The binder covers a mostly helical surface of the regulatory protein RecX from Gammaproteobacteria, where arginines and lysines lie among leucines, tyrosines and a tryptophan. It is an 86-residue minibinder that meets this surface with three helices and a long N-terminal loop. All structures and binding effects here are computed, not measured.

Target sequence: MKISNSSQQVQTEHLQEIKQIKKECLRLLTRRDHSRKEMQDKLAVKGYNLSQVSQVIDELTRQSWQDDTRYAESYARMRSHKGFGPVRIAFELRQQGIAADVVEKIVYSTPDDWAALLAQVYSKKYPRAGAIDSDERAKRFRFLLQRGFSSAMITDLFNHTLNP

Starting binder: SEEDEDLDDQPKSPIIQAVMNGDVQALAERLKDALESSVSRDELLAVVKMAEAAALRRKAAGENMPPPVTLEEAIAIFESLDEEEQ

This is the structural model for those sequences.
């Protein structure tokens, strides 16, 4: 049985689609790391078939071009350097499709480092020592919550800083 | 956005990490893969140049950084890969 010209043309177009998807994925990955979800979303916006995109990303993951754990570690380092805390970083990583166990391992494995970051962020924003009233305390509490530090961390900071 | 990308504000790619770490062999492997998939040489060189500049800025600011892969080394890698192509 002979393969028709139509079958050969469809197979060639399929292979060219896969090559184009891989080219687009590698263009993204050469500029920076990406999560799997972010790559899928960007390629979907461009109209590529998600099943084919997933197959290409699987190959790139085997080649260590794409790695969600590496992405998450680098992302968390970058965001913490900008003064964001673990609660916010964990939320952001989950929005990027990073698995919960990976997020927990990266974000919640070093609590003393987060406490030190919180103290640094606080002292930089509020450099003057002294007693504050309850309205100012609530305002500062809300700021640190928005930065992504937990209520427990902020309460512990205030106990050591405002009531030494 | 993608067009407002600052290297220090983004998770670093395997190419950027190889350049900044001075890892010529890792860079060669990544450049070969990208070229085989028809990513343009000009785009790859632009990323290498940006990563080299970022590493040199960090060294000038006092960070303990190894010497980065230079643009000349990256060009030599491309020339070596062209000679391997049949």
């Amino acid at each position: 049985m002979k393969i028709s010209n139509s079958s050969q043309q469809v197979q060639t177009e399929h292979l060219q689609e896969i090559k184009q998807i891989k080219k687009e994925c590698l263009r993204l990955l050469t500029r920076r790391d990406h999560s799997r979800k972010e790559m899928q979303d960007k390629l979907a916006v461009k109209g590529y078939n998600l099943s084919q995109v997933s197959q290409v990303i699987d190959e790139l993951t085997r080649q260590s071009w794409q790695d969600d754990t590496r992405y998450a570690e680098s992302y968390a380092r970058m965001r913490s350097h900008k003064g964001f805390g673990p609660v916010r970083i964990a939320f952001e990583l989950r929005q990027q499709g990073i698995a919960a166990d990976v997020v927990e391992k990266i974000v919640y494995s070093t609590p003393d480092d987060w406490a030190a970051l919180l103290a640094q962020v606080y002292s930089k924003k509020y450099p003057r020592a002294g007693a504050i009233d309850s309205d100012e305390r609530a305002k500062r509490f809300r700021f640190l919550l928005q930065r992504g530090f937990s209520s427990a961390m902020i309460t512990d900071l205030f106990n050591h800083t405002l009531n030494p | 956005s993608e067009e407002d990308e600052d290297l220090d504000d983004q998770p670093k790619s395997p190419i950027i990490q190889a350049v900044m770490n001075g890892d010529v062999q890792a860079l060669a492997e990544r450049l070969k893969d990208a070229l085989e998939s028809s990513v343009s040489r000009d785009e790859l060189l632009a990323v290498v140049k940006m990563a080299e500049a970022a590493a040199l800025r960090r060294k000038a600011a006092g960070e303990n950084m190894p010497p980065p892969v230079t643009l000349e080394e990256a060009i030599a890698i491309f020339e070596s890969l062209d000679e391997e192509e049949q």

Each step edits the parent sequence, meaning the best design so far, and is compared with it. Target residues are always marked "target" or "RecX"; all others belong to the binder.

## Step 1: position 37

Q: For binding to RecX, is S37G in helix 2 an upgrade or a downgrade?

A: A large predicted downgrade, so it is dropped. S37 rests against target K22, whereas the variant has no reliable bound model. Glycine removes the side chain and can loosen a helix, but the contacts do not explain so large a loss.

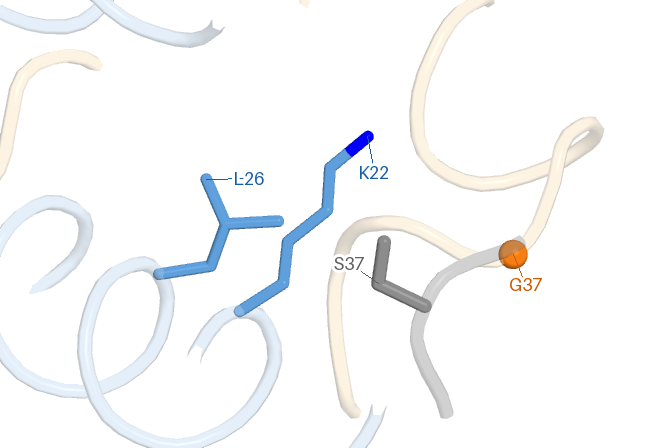
S37G overlaid on the parent pose near target K22 and L26, with the old side chain in gray, the new residue in orange and target residues in blue. The close-ups each come from a single predicted structure, whose polar contacts are dashed; some don't hold up in repeat predictions, and the text doesn't count them.

## Step 2: positions 11 and 30

Q: Do P11R and R30T together weaken or strengthen the association?

A: They weaken it greatly in the prediction, and both are discarded. Loop residue P11 nestles against target Y71, Y75 and M78 and makes a backbone-to-backbone hydrogen bond with target D33. In helix 2, R30 lies on target W65 and hydrogen-bonds to the backbone of target Q63 and S64. The variant cannot be placed with confidence, and disturbing either site could be responsible.

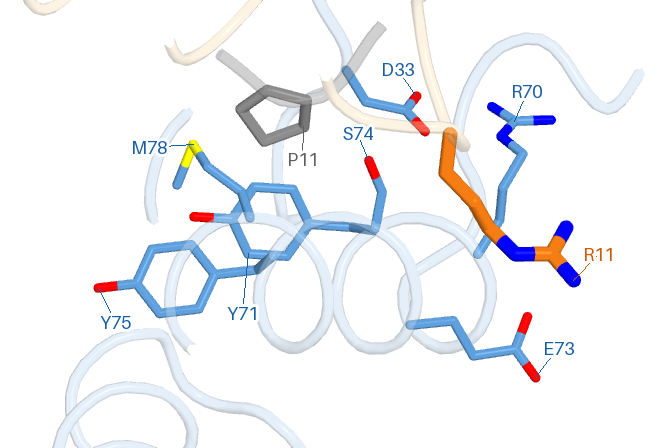
P11R overlaid on the parent pose near target D33, Y71, Y75 and M78.

## Step 3: positions 8 and 43

Q: What is the binding consequence of D8N with E43D?

A: Sharply reduced predicted binding, so the parent sequence stays. Loop residue D8 only grazes target M78, while E43 in helix 3 forms a salt bridge with target R27. The shorter aspartate may not reach that arginine, but with paired edits and no dependable pose, the cause is uncertain.

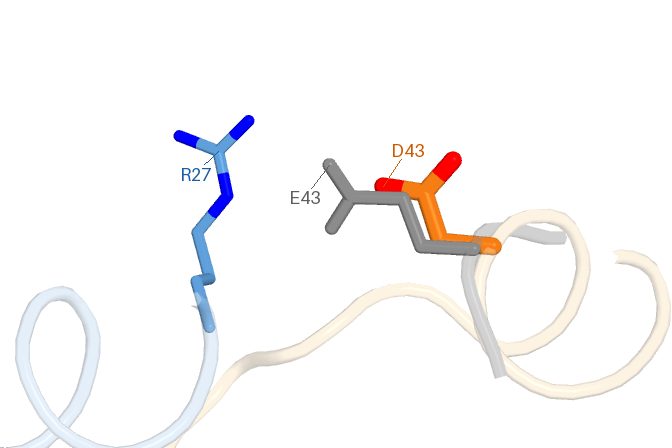
E43D overlaid on the parent pose beside target R27.

## Step 4: positions 16 and 38

Q: What's the likely effect of I16V with S38V?

A: Likely a large loss in binding, and neither edit is kept. I16 in helix 1 brushes target T30 and R31, and loop residue S38 just reaches target K23. These faint contacts do not explain why the variant lacks a convincing bound structure.

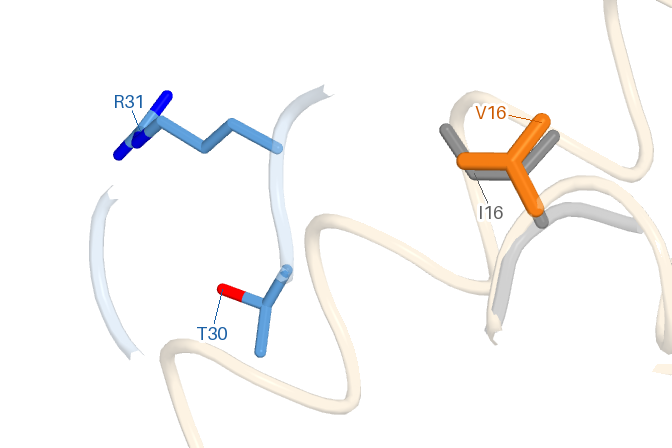
I16V beside target T30 and R31.

## Step 5: position 15

Q: Is I15L in helix 1 an upgrade or a downgrade?

A: A predicted upgrade, and it enters the parent sequence. Isoleucine touches target T30 and W65, while leucine here retains only the former. P14 gains contact with target R70 and I16 with target R31, although P11 leaves target M78 and R30 loses its bond to target S64. Leucine is similarly hydrophobic but branches farther from the backbone, which may seat the helix better.

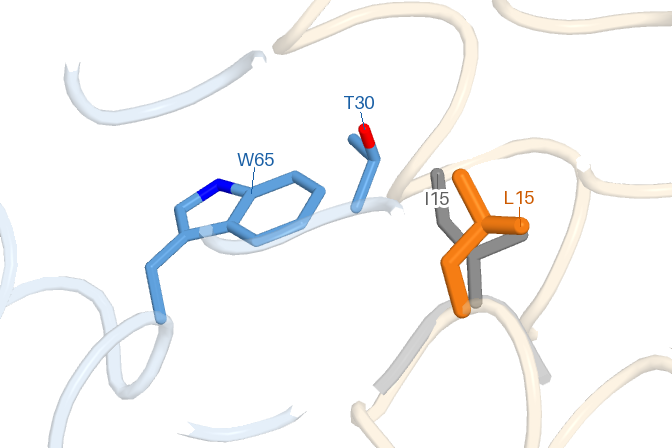
I15L beside target T30 and W65.

## Step 6: position 15

Q: Does L15N weaken or strengthen the association?

A: It is predicted to weaken it severely, so leucine stays. L15 sits against target T30, and the asparagine variant has no trustworthy pose. A polar amide probably suits this hydrophobic contact poorly, despite its similar size.

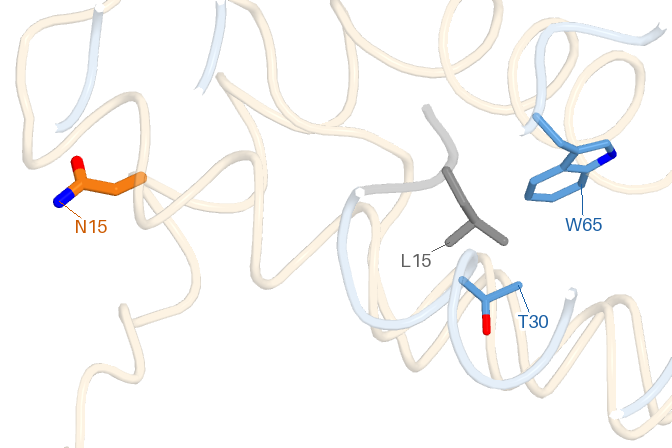
L15N overlaid on the parent pose near target T30 and W65.

## Step 7: positions 14 and 16

Q: What do P14W and I16Q together mean for binding?

A: Much reduced binding in the model, and the pair is dropped. In helix 1, P14 leans on target R70 and I16 on target R31. The variant's placement is unresolved; tryptophan may crowd the interface, or glutamine may give up useful nonpolar contact.

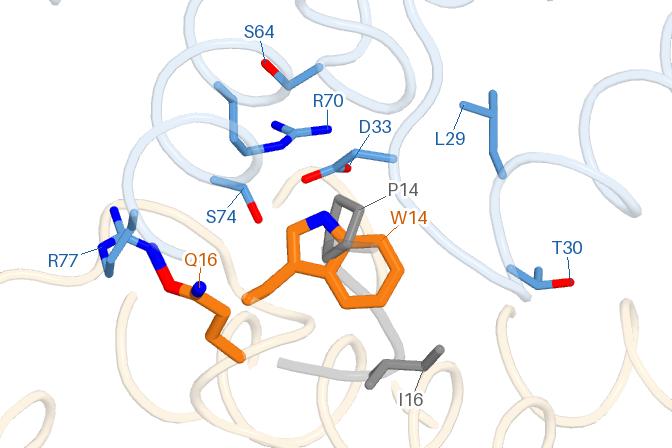
P14W and I16Q with target residues including L29, T30 and R70.

## Step 8: positions 13 and 16

Q: What's the likely effect of S13D with I16W?

A: Likely a heavy loss in binding, leaving the parent sequence unchanged. S13, just before helix 1, hydrogen-bonds to the backbone of target L29 and T30, while I16 touches target R31. No reliable complex emerges. Aspartate cannot donate a side-chain hydrogen bond as serine does, though tryptophan's bulk could also be the obstacle.

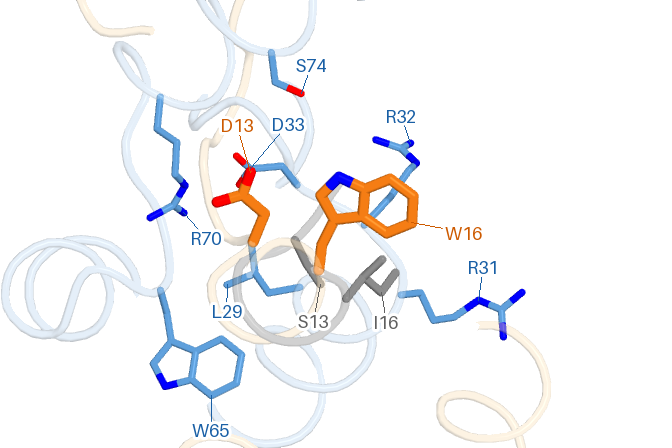
S13D and I16W overlaid on the parent pose near target L29, R31, R32 and D33.

## Step 9: positions 13 and 15

Q: Is S13K with L15F an upgrade or a downgrade?

A: A steep predicted downgrade, and neither is retained. S13 and L15 both fit against target T30, and both replacements are larger. Crowding is plausible, but the variant's pose is too uncertain to show it.

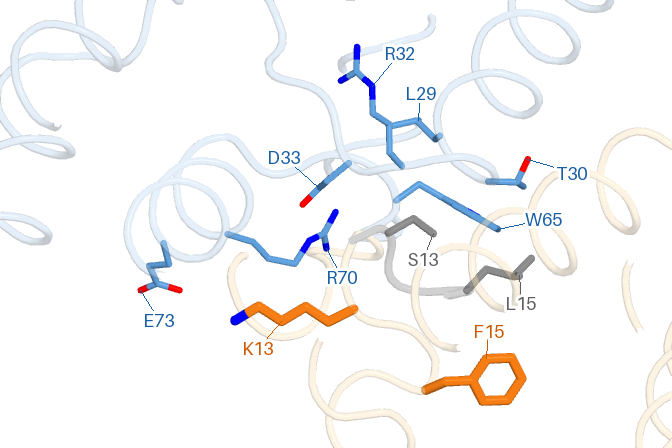
S13K and L15F overlaid on the parent pose near target L29, T30, R32 and W65.

## Step 10: positions 33 and 38

Q: Do D33H and S38G together weaken or strengthen the association?

A: They strengthen it in the prediction, and both are carried forward. In helix 2, D33 touches and hydrogen-bonds to target W65. Histidine preserves this, adds a hydrogen bond to target K22, and lies against target K22 and Q63. P11 also regains target M78. Position 38 skims target K23 either way, so histidine offers the more visible explanation, but glycine's flexibility may contribute.

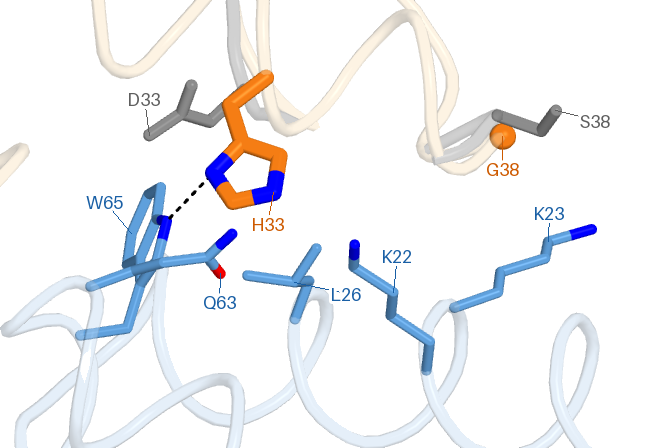
D33H and S38G with target K22, K23, Q63 and W65.

## Step 11: position 13

Q: What is the binding consequence of S13L?

A: Greatly reduced predicted binding, so serine stays. S13 hydrogen-bonds to the backbone of target T30 and touches target R32. Leucine yields no credible pose, probably because it adds bulk and has no side-chain group for that bond.

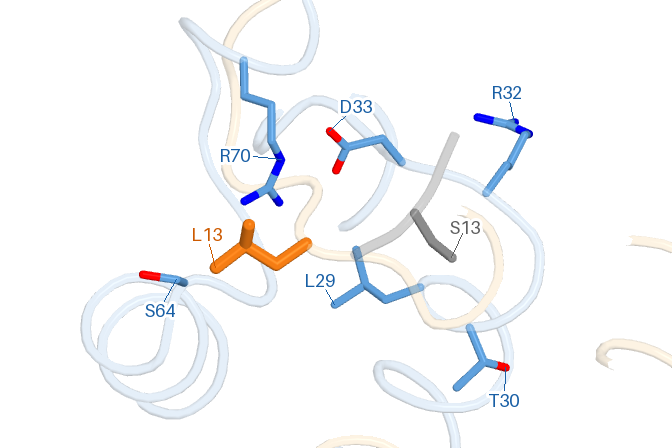
S13L overlaid on the parent pose near target L29, T30, R32 and D33.

## Step 12: positions 4 and 16

Q: What's the likely effect of D4Y with I16A?

A: Likely a loss in binding, and the pair is set aside. Loop position 4 makes no lasting contact with RecX before or after. Alanine gives up I16's contact with target R31, and P14 parts from target R70. Lost packing along helix 1 is a reasonable explanation, though D4Y cannot be excluded.

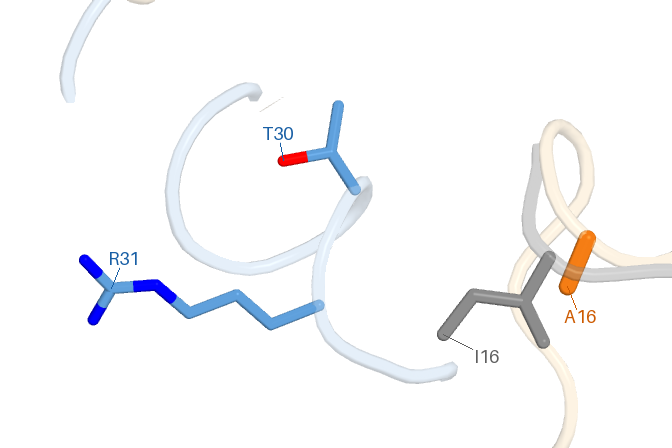
I16A beside target T30 and R31.

## Step 13: positions 33 and 34

Q: Is H33S with A34V in helix 2 an upgrade or a downgrade?

A: A predicted downgrade, so the parent sequence stands. Serine loses histidine's hydrogen bonds to target K22 and W65. Valine reaches target T30 and W65 more fully than alanine, but V39 loses target L26. The added packing apparently fails to offset these losses.

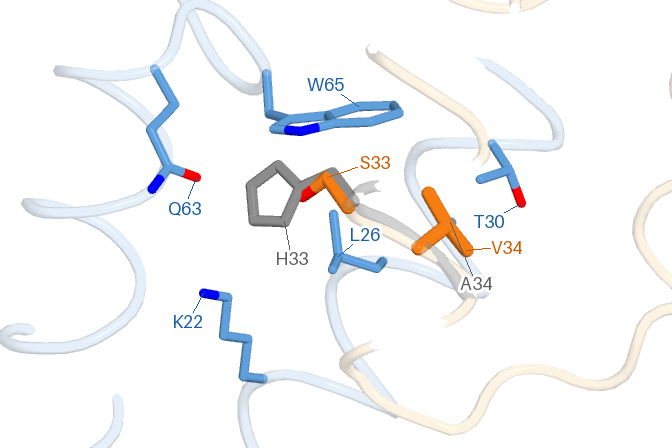
H33S and A34V with target K22, L26, T30, Q63 and W65.

## Step 14: position 13

Q: Does S13Q weaken or strengthen the association?

A: It weakens it in the model and is not kept. Glutamine retains serine's contacts and also bonds to the backbone of target L29. However, P11 loses its backbone bond to target D33 and its contacts with target Y71 and M78. The longer side chain seems to bond locally at the price of displacing the loop.

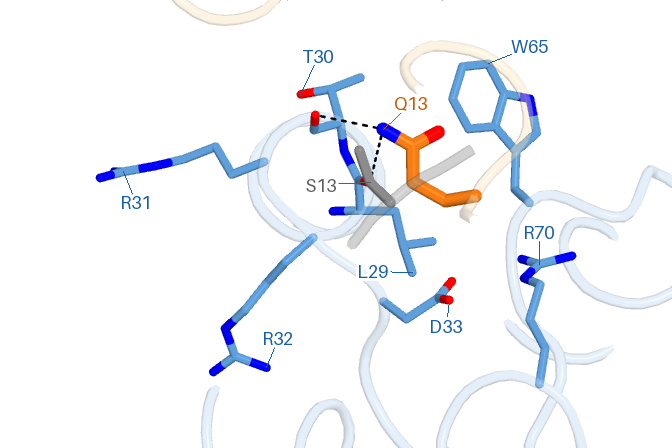
S13Q among target L29, T30, R32 and D33.

## Step 15: positions 4 and 38

Q: What do D4L and G38I together mean for binding?

A: Far lower predicted binding, and both are dropped. D4 has no stable partner on RecX and G38 scarcely meets target K23, so contacts do not explain the lack of a reliable pose. A branched side chain may strain the loop at position 38, which would also fit step 4, but neither step isolates it.

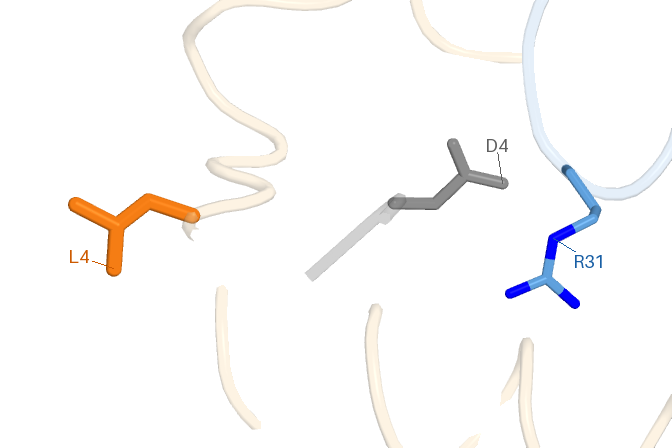
D4L overlaid on the parent pose near target R31.

## Step 16: positions 37 and 50

Q: What's the likely effect of S37G with M50R?

A: Likely a gain in binding, and both join the parent sequence. Position 37 makes only glancing contacts before and after. In helix 3, M50 grazes target R31, and arginine brings a like charge close to it. H33 gains a hydrogen bond to target Q63 but stops resting on target K22. These changes do not clearly explain the gain. Since S37G alone fares badly in step 1, either M50R or the intervening edits presumably make the difference.

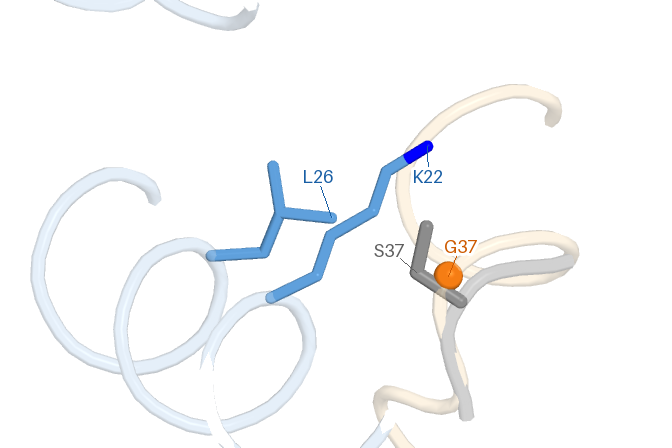
S37G near target K22 and L26.

## Step 17: position 13

Q: Is S13T an upgrade or a downgrade?

A: A predicted downgrade, so serine remains. S13 bonds to the backbone of target L29 and T30, while threonine keeps only the former bond. It adds packing against target L29 and D33, and R50 gains a bond to the backbone of target R31. Even an extra methyl group seems to disturb the hydroxyl's fit.

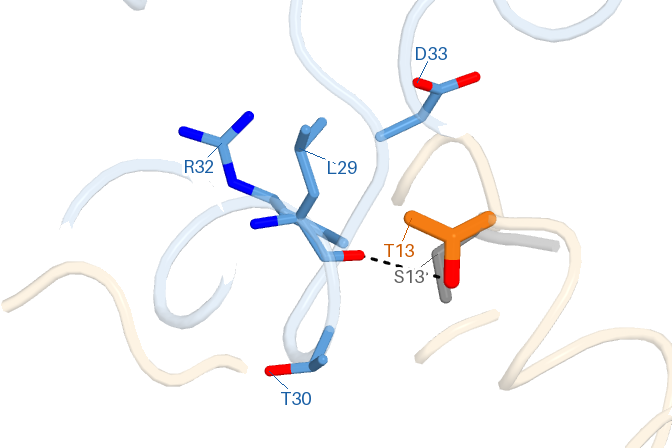
S13T among target L29, T30, R32 and D33.

## Step 18: position 13

Q: Does S13L weaken or strengthen the association in the present parent sequence?

A: It is predicted to weaken it greatly and is discarded. Leucine still touches target R32 but loses serine's hydrogen bonds. P11 separates from target D33 and Y71, and D9 loses its salt bridge with target K82. New contacts, including a salt bridge from K12 to target E73, suggest a loop shifted into a less favorable position.

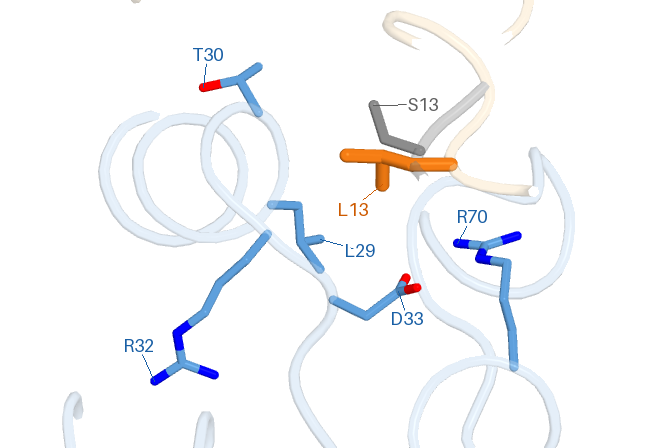
S13L near target L29, T30, R32, D33 and R70, with the parent binder overlaid on the variant's pose.

## What RecX wants from a binder

The best design carries I15L, D33H, S37G, S38G and M50R. It has a confidently modelled interface and is predicted to bind far better than the start.

Final binder: SEEDEDLDDQPKSPLIQAVMNGDVQALAERLKHALEGGVSRDELLAVVKRAEAAALRRKAAGENMPPPVTLEEAIAIFESLDEEEQ

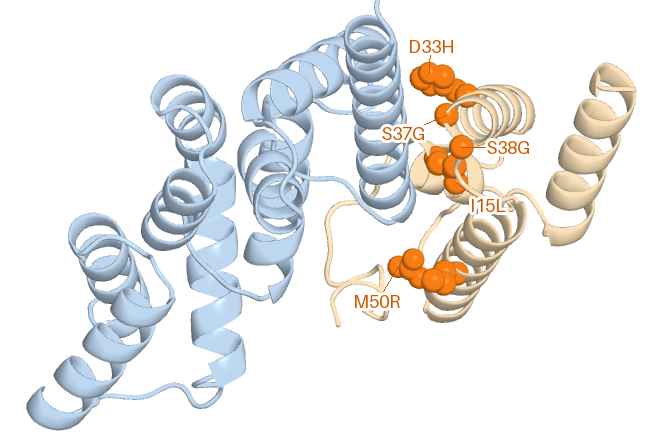
The whole final complex, with RecX in pale blue, the binder in pale orange and side chains that differ from the start as orange spheres.

The predictions favor a closely fitted loop leading into helix 1. Position 13 is best served by a small hydrogen-bond donor against the backbone of target L29 and T30, and serine beats threonine, glutamine and leucine. Nearby, P11 rests on target Y71, Y75 and M78, and acidic D9 pairs with target K82.

Around target T30 and W65, they favor hydrophobic packing, with leucine at position 15 supported by P14, L44 and V47. R30 and H33 combine contact with target W65 and hydrogen bonds to target Q63, while V39 covers target L26 and the long acidic side chain of E43 pairs with target R27. Support for H33, G37, G38 and R50 comes only from paired edits.

The predictions argue against enlarging position 13 or putting a polar amide at position 15. More tentatively, they disfavor replacing P11, P14 or I16, shortening R30, H33 or E43, and placing a branched side chain at position 38.